A surface made largely of methionine, leucine, valine, alanine and serine poses an awkward chemical problem for an antibody. It offers little charge to pair with, and its nonpolar side chains must be covered without burying nearby hydroxyls and backbone carbonyls unpartnered. Such a site, spread over helices and loops of a c-type cytochrome from a Gammaproteobacteria bacterium, was the target for the antibody Fv examined here. All structures and binding effects were computed and would need to be confirmed by experiment.

Target sequence: MAKKEPAPAAQPEPAPVAAPATAQPAGGGAELFVSKACSSCHGADANTPLMPAYPKLAGQNSQYLAQQMRDIKSGARNHGQTMVMKGVIAGVSDDEIQAIADWLGTL

Starting Fv: VH: QVQLVESGGVVVQPGGSLRLSCAASGFTFDDDVMHWVRQAPGKGLEWVSLIMDILDYIHYSDSVKGRFTISRDNSKNSLYLQMNSLRTEDTALYYCAKIDPLRFAYFYLDAWGQGTLVTVSS VL: QSVLTQPPSASGTPGQRVTISCSGSSANIRYYFVNWYQHLPGTAPKLLIYSNNKRPSGVPDRFSGSKSGTSASLAISGLQSEDEADYYCAALERGEYHVFGGGTKLTVL

Predicted structure:
């Protein structure tokens, strides 16, 4: 069936929120989302994408998100809209991708 | 070597218009995210605008939105800033700057020009 | 007025260590990367530190960056006369995209 785009960019103001407690199991997905620069384009809450035309990442299926990230990293998804994210995801290991995706799925 | 050379800065009256240019060399201009940053006299740096062809994306600071238009001509390796409805607070040294698209998410500028001075005064 | 607060000036003597602070908020430094620029008047600004603590090629290792909570710091060890310059922190702030600190003029005594 049609794949969901990982996330379009959005233009909301950054959320001036307290860091979410790392109440989730060990894996560090929330911390990795920030340290790997995902938050720059998707917002610290994963709910404020850089471009408003794209869906938010928060709450999407973990397996789907992990596969989308892997496809961008490998080049299986390779068009202009993914090039910026490919630069980010290139430095993210497969285990780190899974940790980020698992955290995103809990939102 | 990466070089960015701005030009077009002059003295202009409030309400006037001016177009700045930035000539680029030493990198793949078409792919790079191009920015304008300015520095008012005695003040710090202020980001103005960016353009990224890869995402078909342009963004402006609130201070210039609706008055300034960023554009580029890839065949001439040139970046432009059209400034309309100029105000005295637009007086500044205007820098051209850039980052490659693979590093855009890190929000830094790895090369800058030396700037062109715009003075808006009566 | 800058949303990132830096001291307007700093000073040190050759060989000393100097730090320059950058105070922000949850809208910027807490969740987004901090970068530092060196600006010698009359020249182009130069990227000094990116992604909180990384140095571009050609920047000496006596320059270092750090970040804790909503604050960042640039440290310059083994201070040299050529380090006399203006220093700016910068970060993403959503809604503005890029914000710069007000700048710190470093004087080498």
């Amino acid at each position: 069936m049609a794949k969901k785009e990982p996330a379009p960019a959005a233009q909301p103001e950054p959320a001036p929120v307290a860091a979410p407690a790392t109440a989730q199991p060990a894996g560090g997905g929330a911390e990795l989302f920030v340290s790997k620069a995902c938050s720059s384009c998707h917002g610290a809450d994963a709910n404020t994408p850089l471009m408003p035309a794209y869906p938010k990442l928060a709450g999407q299926n973990s397996q789907y998100l992990a596969q989308q990230m892997r496809d961008i990293k490998s080049g299986a998804r390779n068009h202009g809209q993914t090039m910026v994210m490919k630069g980010v995801i290139a430095g993210v290991s497969d285990d780190e991708i899974q940790a980020i995706a698992d955290w995103l799925g809990t939102l | 070597q990466v070089q960015l050379v701005e030009s077009g800065g002059v003295v202009v009256q409030p309400g006037g218009s001016l177009r700045l240019s930035c000539a680029a060399s030493g990198f793949t201009f078409d792919d790079d995210v191009m920015h304008w940053v300015r520095q008012a006299p005695g003040k710090g740096l202020e980001w103005v605008s960016l353009i990224m062809d890869i995402l078909d994306y342009i963004h402006y600071s609130d201070s210039v939105k609706g008055r300034f238009t960023i554009s580029r001509d890839n065949s001439k390796n040139s970046l432009y800033l059209q400034m309309n409805s100029l105000r005295t607070e637009d007086t500044a040294l205007y820098y051209c700057a850039k980052i490659d698209p693979l590093r855009f998410a890190y929000f830094y500028l790895d090369a800058w020009g030396q700037g062109t001075l715009v003075t808006v005064s009566s | 007025q800058s949303v990132l607060t830096q001291p307007p000036s700093a000073s040190g003597t050759p060989g000393q260590r100097v730090t320059i602070s950058c105070s922000g908020s949850s809208a910027n430094i807490r969740y987004y990367f901090v970068n530092w620029y060196q600006h010698l008047p009359g020249t182009a600004p130069k990227l000094l530190i990116y992604s909180n603590n990384k140095r571009p090629s050609g920047v000496p290792d006596r320059f270092s960056g750090s970040k804790s909570g909503t604050s960042a710091s640039l440290a310059i060890s083994g201070l040299q006369s050529e380090d006399e310059a203006d220093y700016y922190c910068a970060a993403l702030e959503r809604g503005e995209y890029h914000v710069f600190g007000g700048g710190t003029k470093l004087t080498v005594l």

Residues were numbered sequentially along each chain, not by an antibody convention, and those of the Fv are marked heavy or light. In the starting model, heavy CDR-H2 and CDR-H3 covered a nonpolar patch formed by target L50, M51, M83 and V84, while CDR-H3 and the light-chain loops met the stretch from target S35 to A44. Each design was made from, and compared with, the best so far, termed the reference.

The first design carried heavy L55Q in CDR-H2, where the leucine had rested against target M51, Q81 and V84. Its predicted binding was far weaker than that of the reference, and it was set aside. No reliable pose emerged, so the glutamine's contacts could not be read. A polar amide may have been a poor substitute for leucine in this version of the interface.

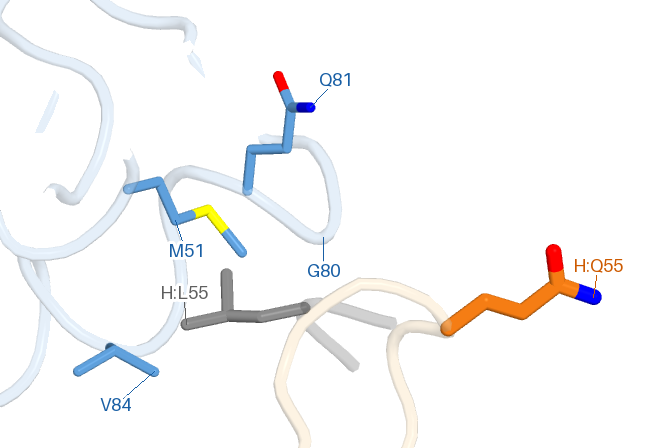
Heavy L55Q overlaid on the earlier pose near target M51, Q81 and V84, with the old side chain gray, the new one orange and target residues blue. Throughout, dashed lines are the polar contacts of just the one model drawn; the text counts only contacts that most of the models share.

The next design combined heavy L55Q with heavy Y57W, whose tyrosine had lain on target L50 and M51. The pair was predicted to be harmful to binding, and the starting sequence remained the reference. The complex again could not be placed with confidence. The larger ring evidently did not make up for the glutamine, although its own effect was not isolated.

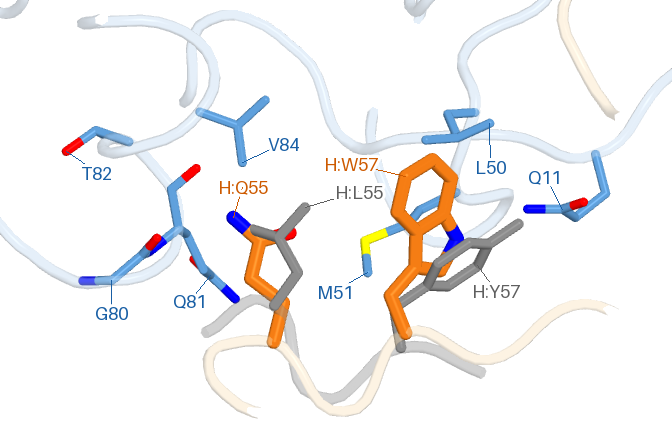
Heavy L55Q and Y57W overlaid on the earlier pose, near target L50, M51, Q81 and V84.

Heavy Y57W was then paired with light F33L, at a CDR-L1 position that had contacted target S35 and A37. The computed effect was favorable, and this design became the reference. Both new residues kept their predecessors' partners, while light R94 lost a hydrogen bond to the backbone of target S40. The indole may have covered target L50 and M51 more fully, or leucine may have fitted better against small side chains, but neither mutation could be credited alone.

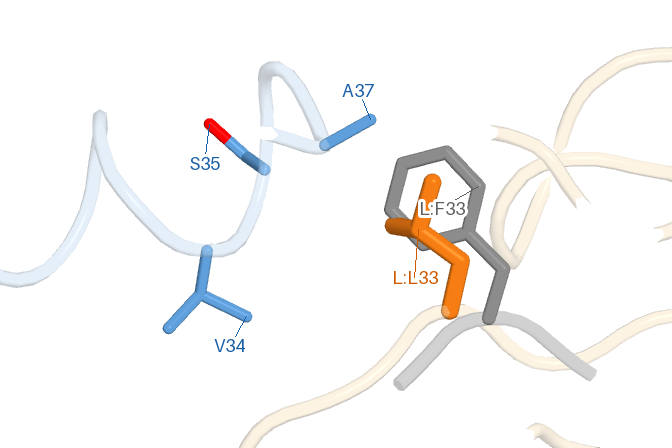
Light F33L beside target V34, S35 and A37.

On this background, heavy L55Q was introduced with light R94E in CDR-L3. The leucine had contacted target M51, Y54, Q81 and V84, whereas the arginine had only grazed target T48. The design showed a predicted gain in affinity over the reference, and both mutations were carried forward. Heavy Q55 lay against target M51, Y54 and V84, and light E94 just reached target A44. These contacts did not explain the gain, but they suggested that glutamine could be accommodated in a suitable context.

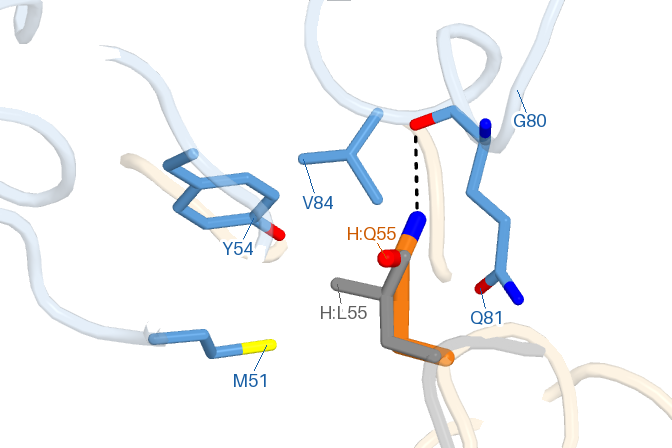
Heavy L55Q among target M51, Y54, Q81 and V84.

Heavy R103S replaced a CDR-H3 arginine that had made no persistent contact with the target. Modelling indicated that the interface remained about as strong, and the reference was kept. The serine found no partner either, so neither length nor positive charge appeared to matter much here.

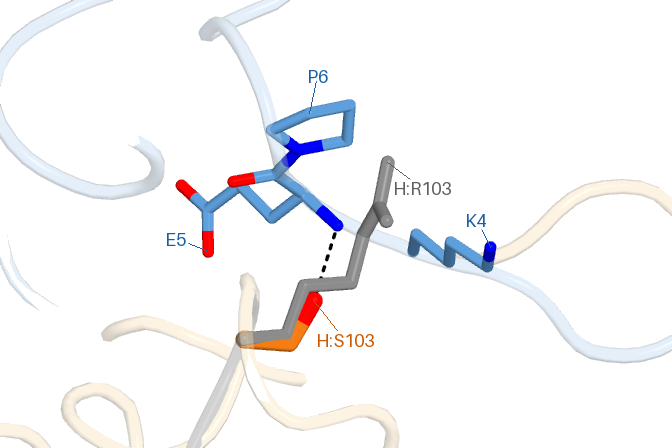
Heavy R103S near target K4, E5 and P6, with the old binder overlaid on the new pose.

Light E94R restored the original arginine in place of a glutamate that had only brushed target A44. Predicted binding suffered greatly, no dependable pose was found, and the glutamate was retained. This single mutation showed that light E94 mattered in this background, although its slight contact did not reveal why. Every design combining heavy Q55 with light R94 had lacked a confident pose, which suggested that the glutamine was tolerated only alongside the glutamate.

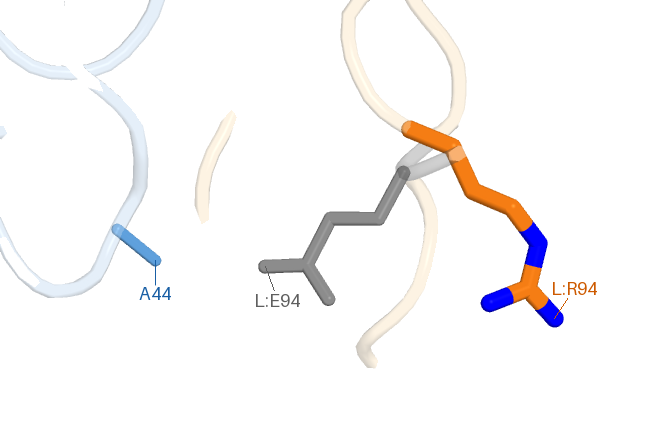
Light E94R beside target A44.

Heavy F107N removed a CDR-H3 ring that had pressed against target S40 and L50. This variant was predicted to bind more strongly than the reference and took its place. The asparagine formed a hydrogen bond to target S40, and light Y97 came into contact with target L50. Relief from a bulky ring beside the small serine was a plausible cause, with the hydrogen bond a possible but unproven contributor.

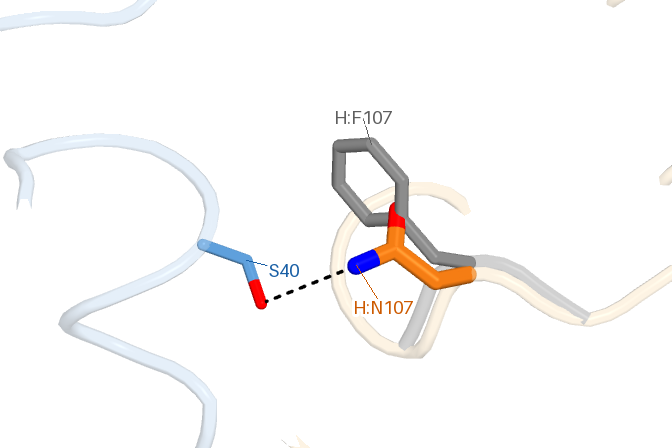
Heavy F107N beside target S40, with the old binder overlaid on the new pose.

Heavy N107M replaced that hydrogen-bonding asparagine and was accompanied by heavy L109F, at a position without regular target contact. The pair was inconsequential for predicted binding and was not adopted. Methionine rested on target S40, and the phenylalanine stayed out of contact. Heavy Q55 left target V84, light Y97 left target L50, and light E94 came near the like-charged target D45. That the design held level suggested that the side-chain hydrogen bond to target S40 was dispensable.

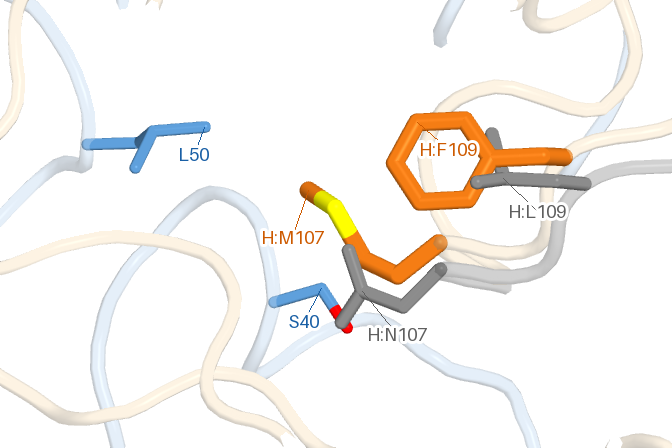
Heavy N107M and L109F, shown with target S40 and L50.

Heavy N107M was next combined with heavy P101M, whose proline had sat against target M83. The computed effect was neutral, leaving the reference unchanged. The methionines contacted target S40 and M83, respectively. Nonpolar contact with target M83 apparently did not require the rigid proline ring.

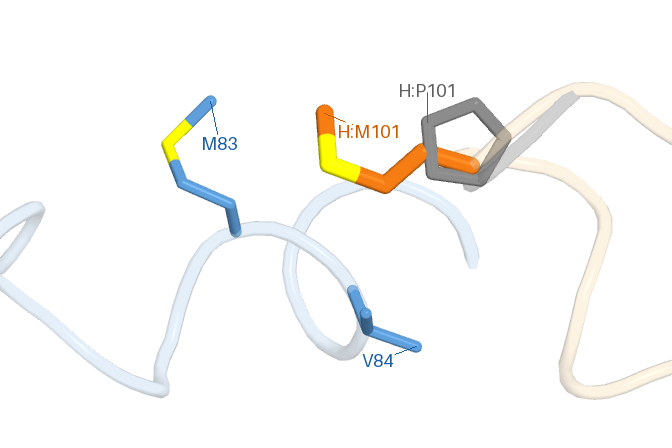
Heavy P101M beside target M83 and V84.

Another design joined heavy R103S to heavy N107M. In the reference, the arginine had skimmed target P8 and the asparagine had bonded to target S40. Predicted affinity was essentially unchanged, and neither mutation was kept. The serine made no lasting contact, while methionine again leaned on target S40. The glancing contact with the target's N-terminal segment was probably worth little.

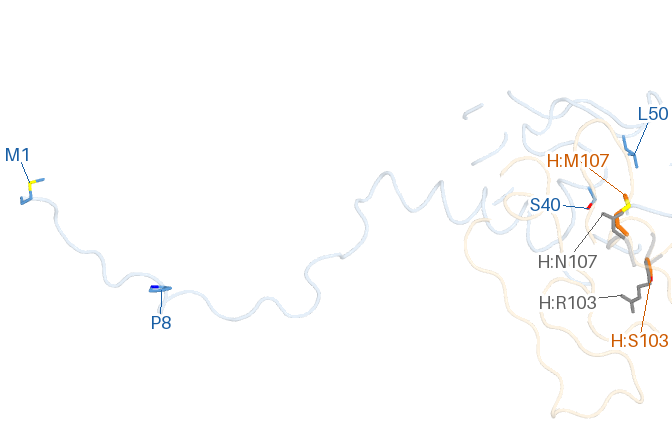
Heavy R103S and N107M, shown with target P8, S40 and L50.

Light E93Q and H98V altered CDR-L3 residues that had no consistent contact with the target. In the model, they weakened the interface severely, and the design was discarded. No trustworthy pose remained, so contacts could offer no explanation. One or both residues may have supported the loop that presented light L92 and Y97 to the target.

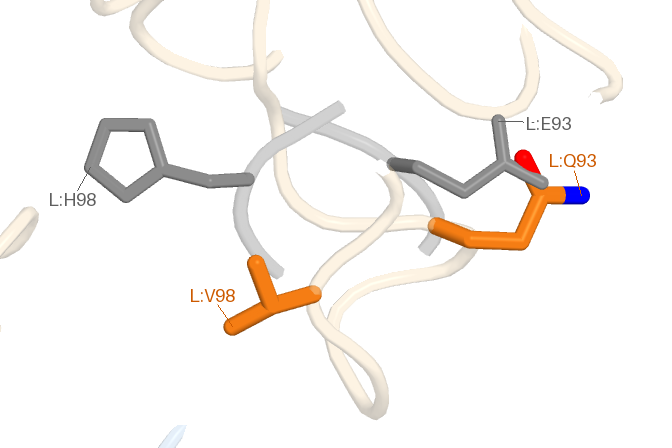
Light E93Q and H98V, with no target residue close enough to be drawn.

Heavy P101M and R103S were then applied together, replacing the proline on target M83 and the arginine at the edge of target P8. Predicted binding was largely unaffected, and the reference stood. Methionine preserved the contact with target M83 and serine remained unengaged, in keeping with the tolerance already seen at both positions.

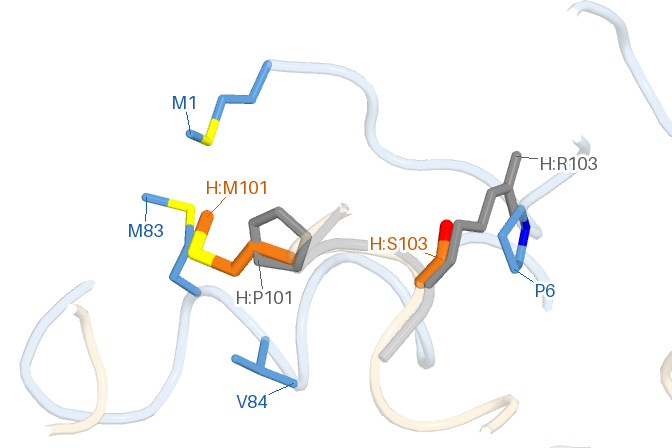
Heavy P101M and R103S near target P6, M83 and V84, with the old binder overlaid on the new pose.

Heavy N107M, at the contact with target S40, was paired with light E93Q, which lay away from the target. Computed binding was on par with that of the reference, which was retained. Methionine met target S40, the glutamine made no stable contact, and light Y97 lost touch with target L50. Since light E93Q was tolerated here, the earlier CDR-L3 loss more likely arose from light H98V, alone or in that combination.

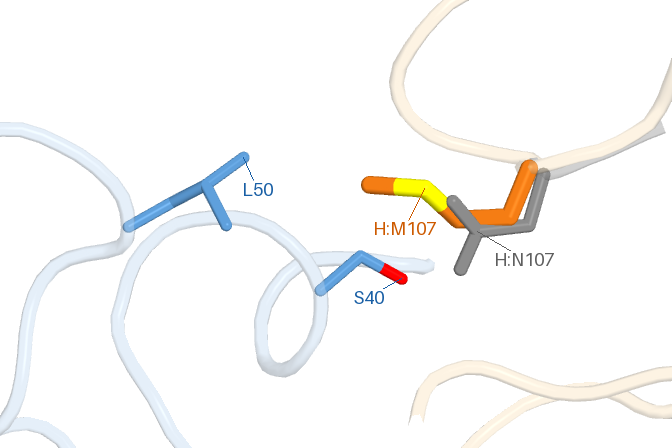
Heavy N107M beside target S40 and L50.

Light E93Q was also combined with heavy P101M, exchanging the noncontacting glutamate and the proline on target M83. The pair made little difference to predicted binding and was not carried forward. Methionine now reached target V84 as well as M83, while the glutamine stayed clear. Extra nonpolar contact at this spot thus seemed to bring no net benefit.

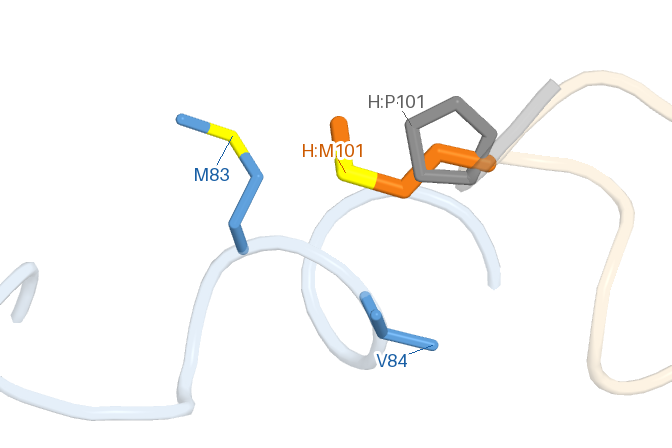
Heavy P101M against target M83 and V84.

Heavy N107M again replaced the partner of target S40, this time with light Y50L, at a framework position that had not engaged the target. The predicted effect was neutral, so the reference did not change. Methionine contacted target S40, and the new leucine remained outside the interface. The repeated tolerance of methionine suggested that shedding the ring at heavy position 107 had mattered more than adding polarity.

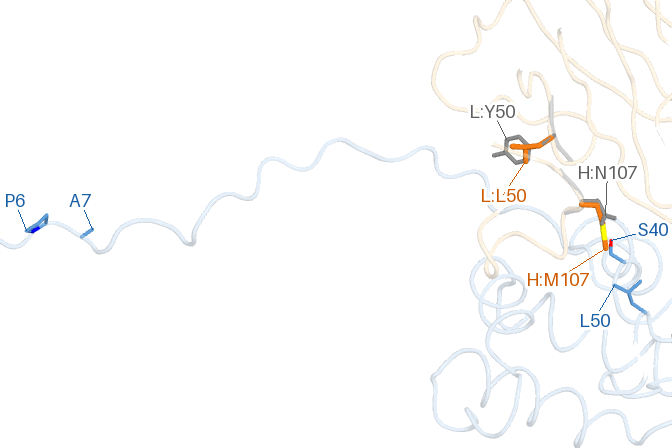
Heavy N107M and light Y50L, shown with target P6, A7, S40 and L50.

Heavy Y106D and light Y31H replaced a pair of tyrosines. The heavy-chain ring had covered target A37, while the light-chain residue had contacted target A44 and bonded through its backbone to target S39. The design showed a large predicted loss of affinity and was rejected. Histidine kept those contacts, but aspartate scarcely reached target A37, the pose shifted, and heavy P101 parted from target M83. Placing a short, charged side chain against alanine was the likelier cause, although the mutations were not tested separately.

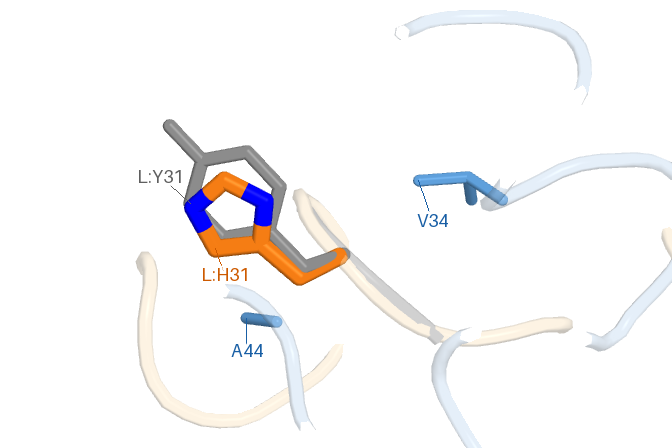
Light Y31H near target V34 and A44.

The best design overall was the one produced by heavy F107N, and it also carried heavy L55Q and Y57W and light F33L and R94E. It was predicted to bind far better than the starting Fv, with moderate confidence in the interface. In its final model, heavy Q55 also formed hydrogen bonds to target Y54 and Q81.

Final Fv: VH: QVQLVESGGVVVQPGGSLRLSCAASGFTFDDDVMHWVRQAPGKGLEWVSLIMDIQDWIHYSDSVKGRFTISRDNSKNSLYLQMNSLRTEDTALYYCAKIDPLRFAYNYLDAWGQGTLVTVSS VL: QSVLTQPPSASGTPGQRVTISCSGSSANIRYYLVNWYQHLPGTAPKLLIYSNNKRPSGVPDRFSGSKSGTSASLAISGLQSEDEADYYCAALEEGEYHVFGGGTKLTVL

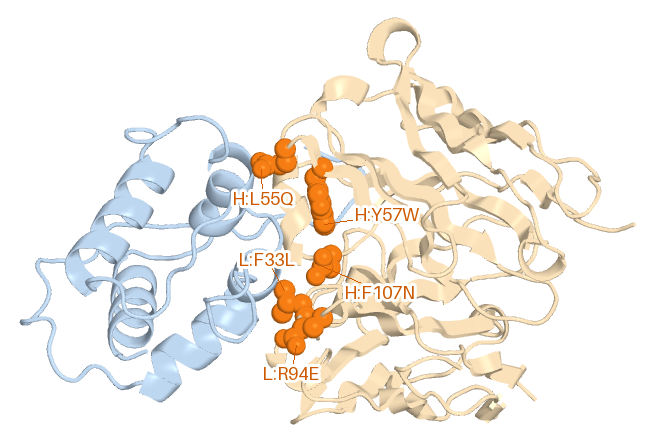
The final complex, with the target pale blue, the binder pale orange and side chains that differ from the start as orange spheres.

Taken together, the predictions favored broad nonpolar cover of target L50, M51, M83 and V84, supplied by tryptophan at heavy 57, phenylalanine at heavy 104, tyrosine at light 97 and either proline or methionine at heavy 101. Glutamine suited heavy 55, at the polar rim of this patch, but only in designs with glutamate at light 94. Against target S40, they favored asparagine or methionine over phenylalanine at heavy 107, beside a backbone hydrogen bond from heavy A105. The neighboring surface from target S35 to A44 was covered by tyrosines at heavy 106 and light 31 and 32, with leucine at light 33. Heavy 103 appeared permissive, as did heavy 109 and light 50 and 93 in the combinations tried. The predictions argued against pairing heavy Q55 with light R94 and, less certainly because they were never isolated, against aspartate at heavy 106 and valine at light 98.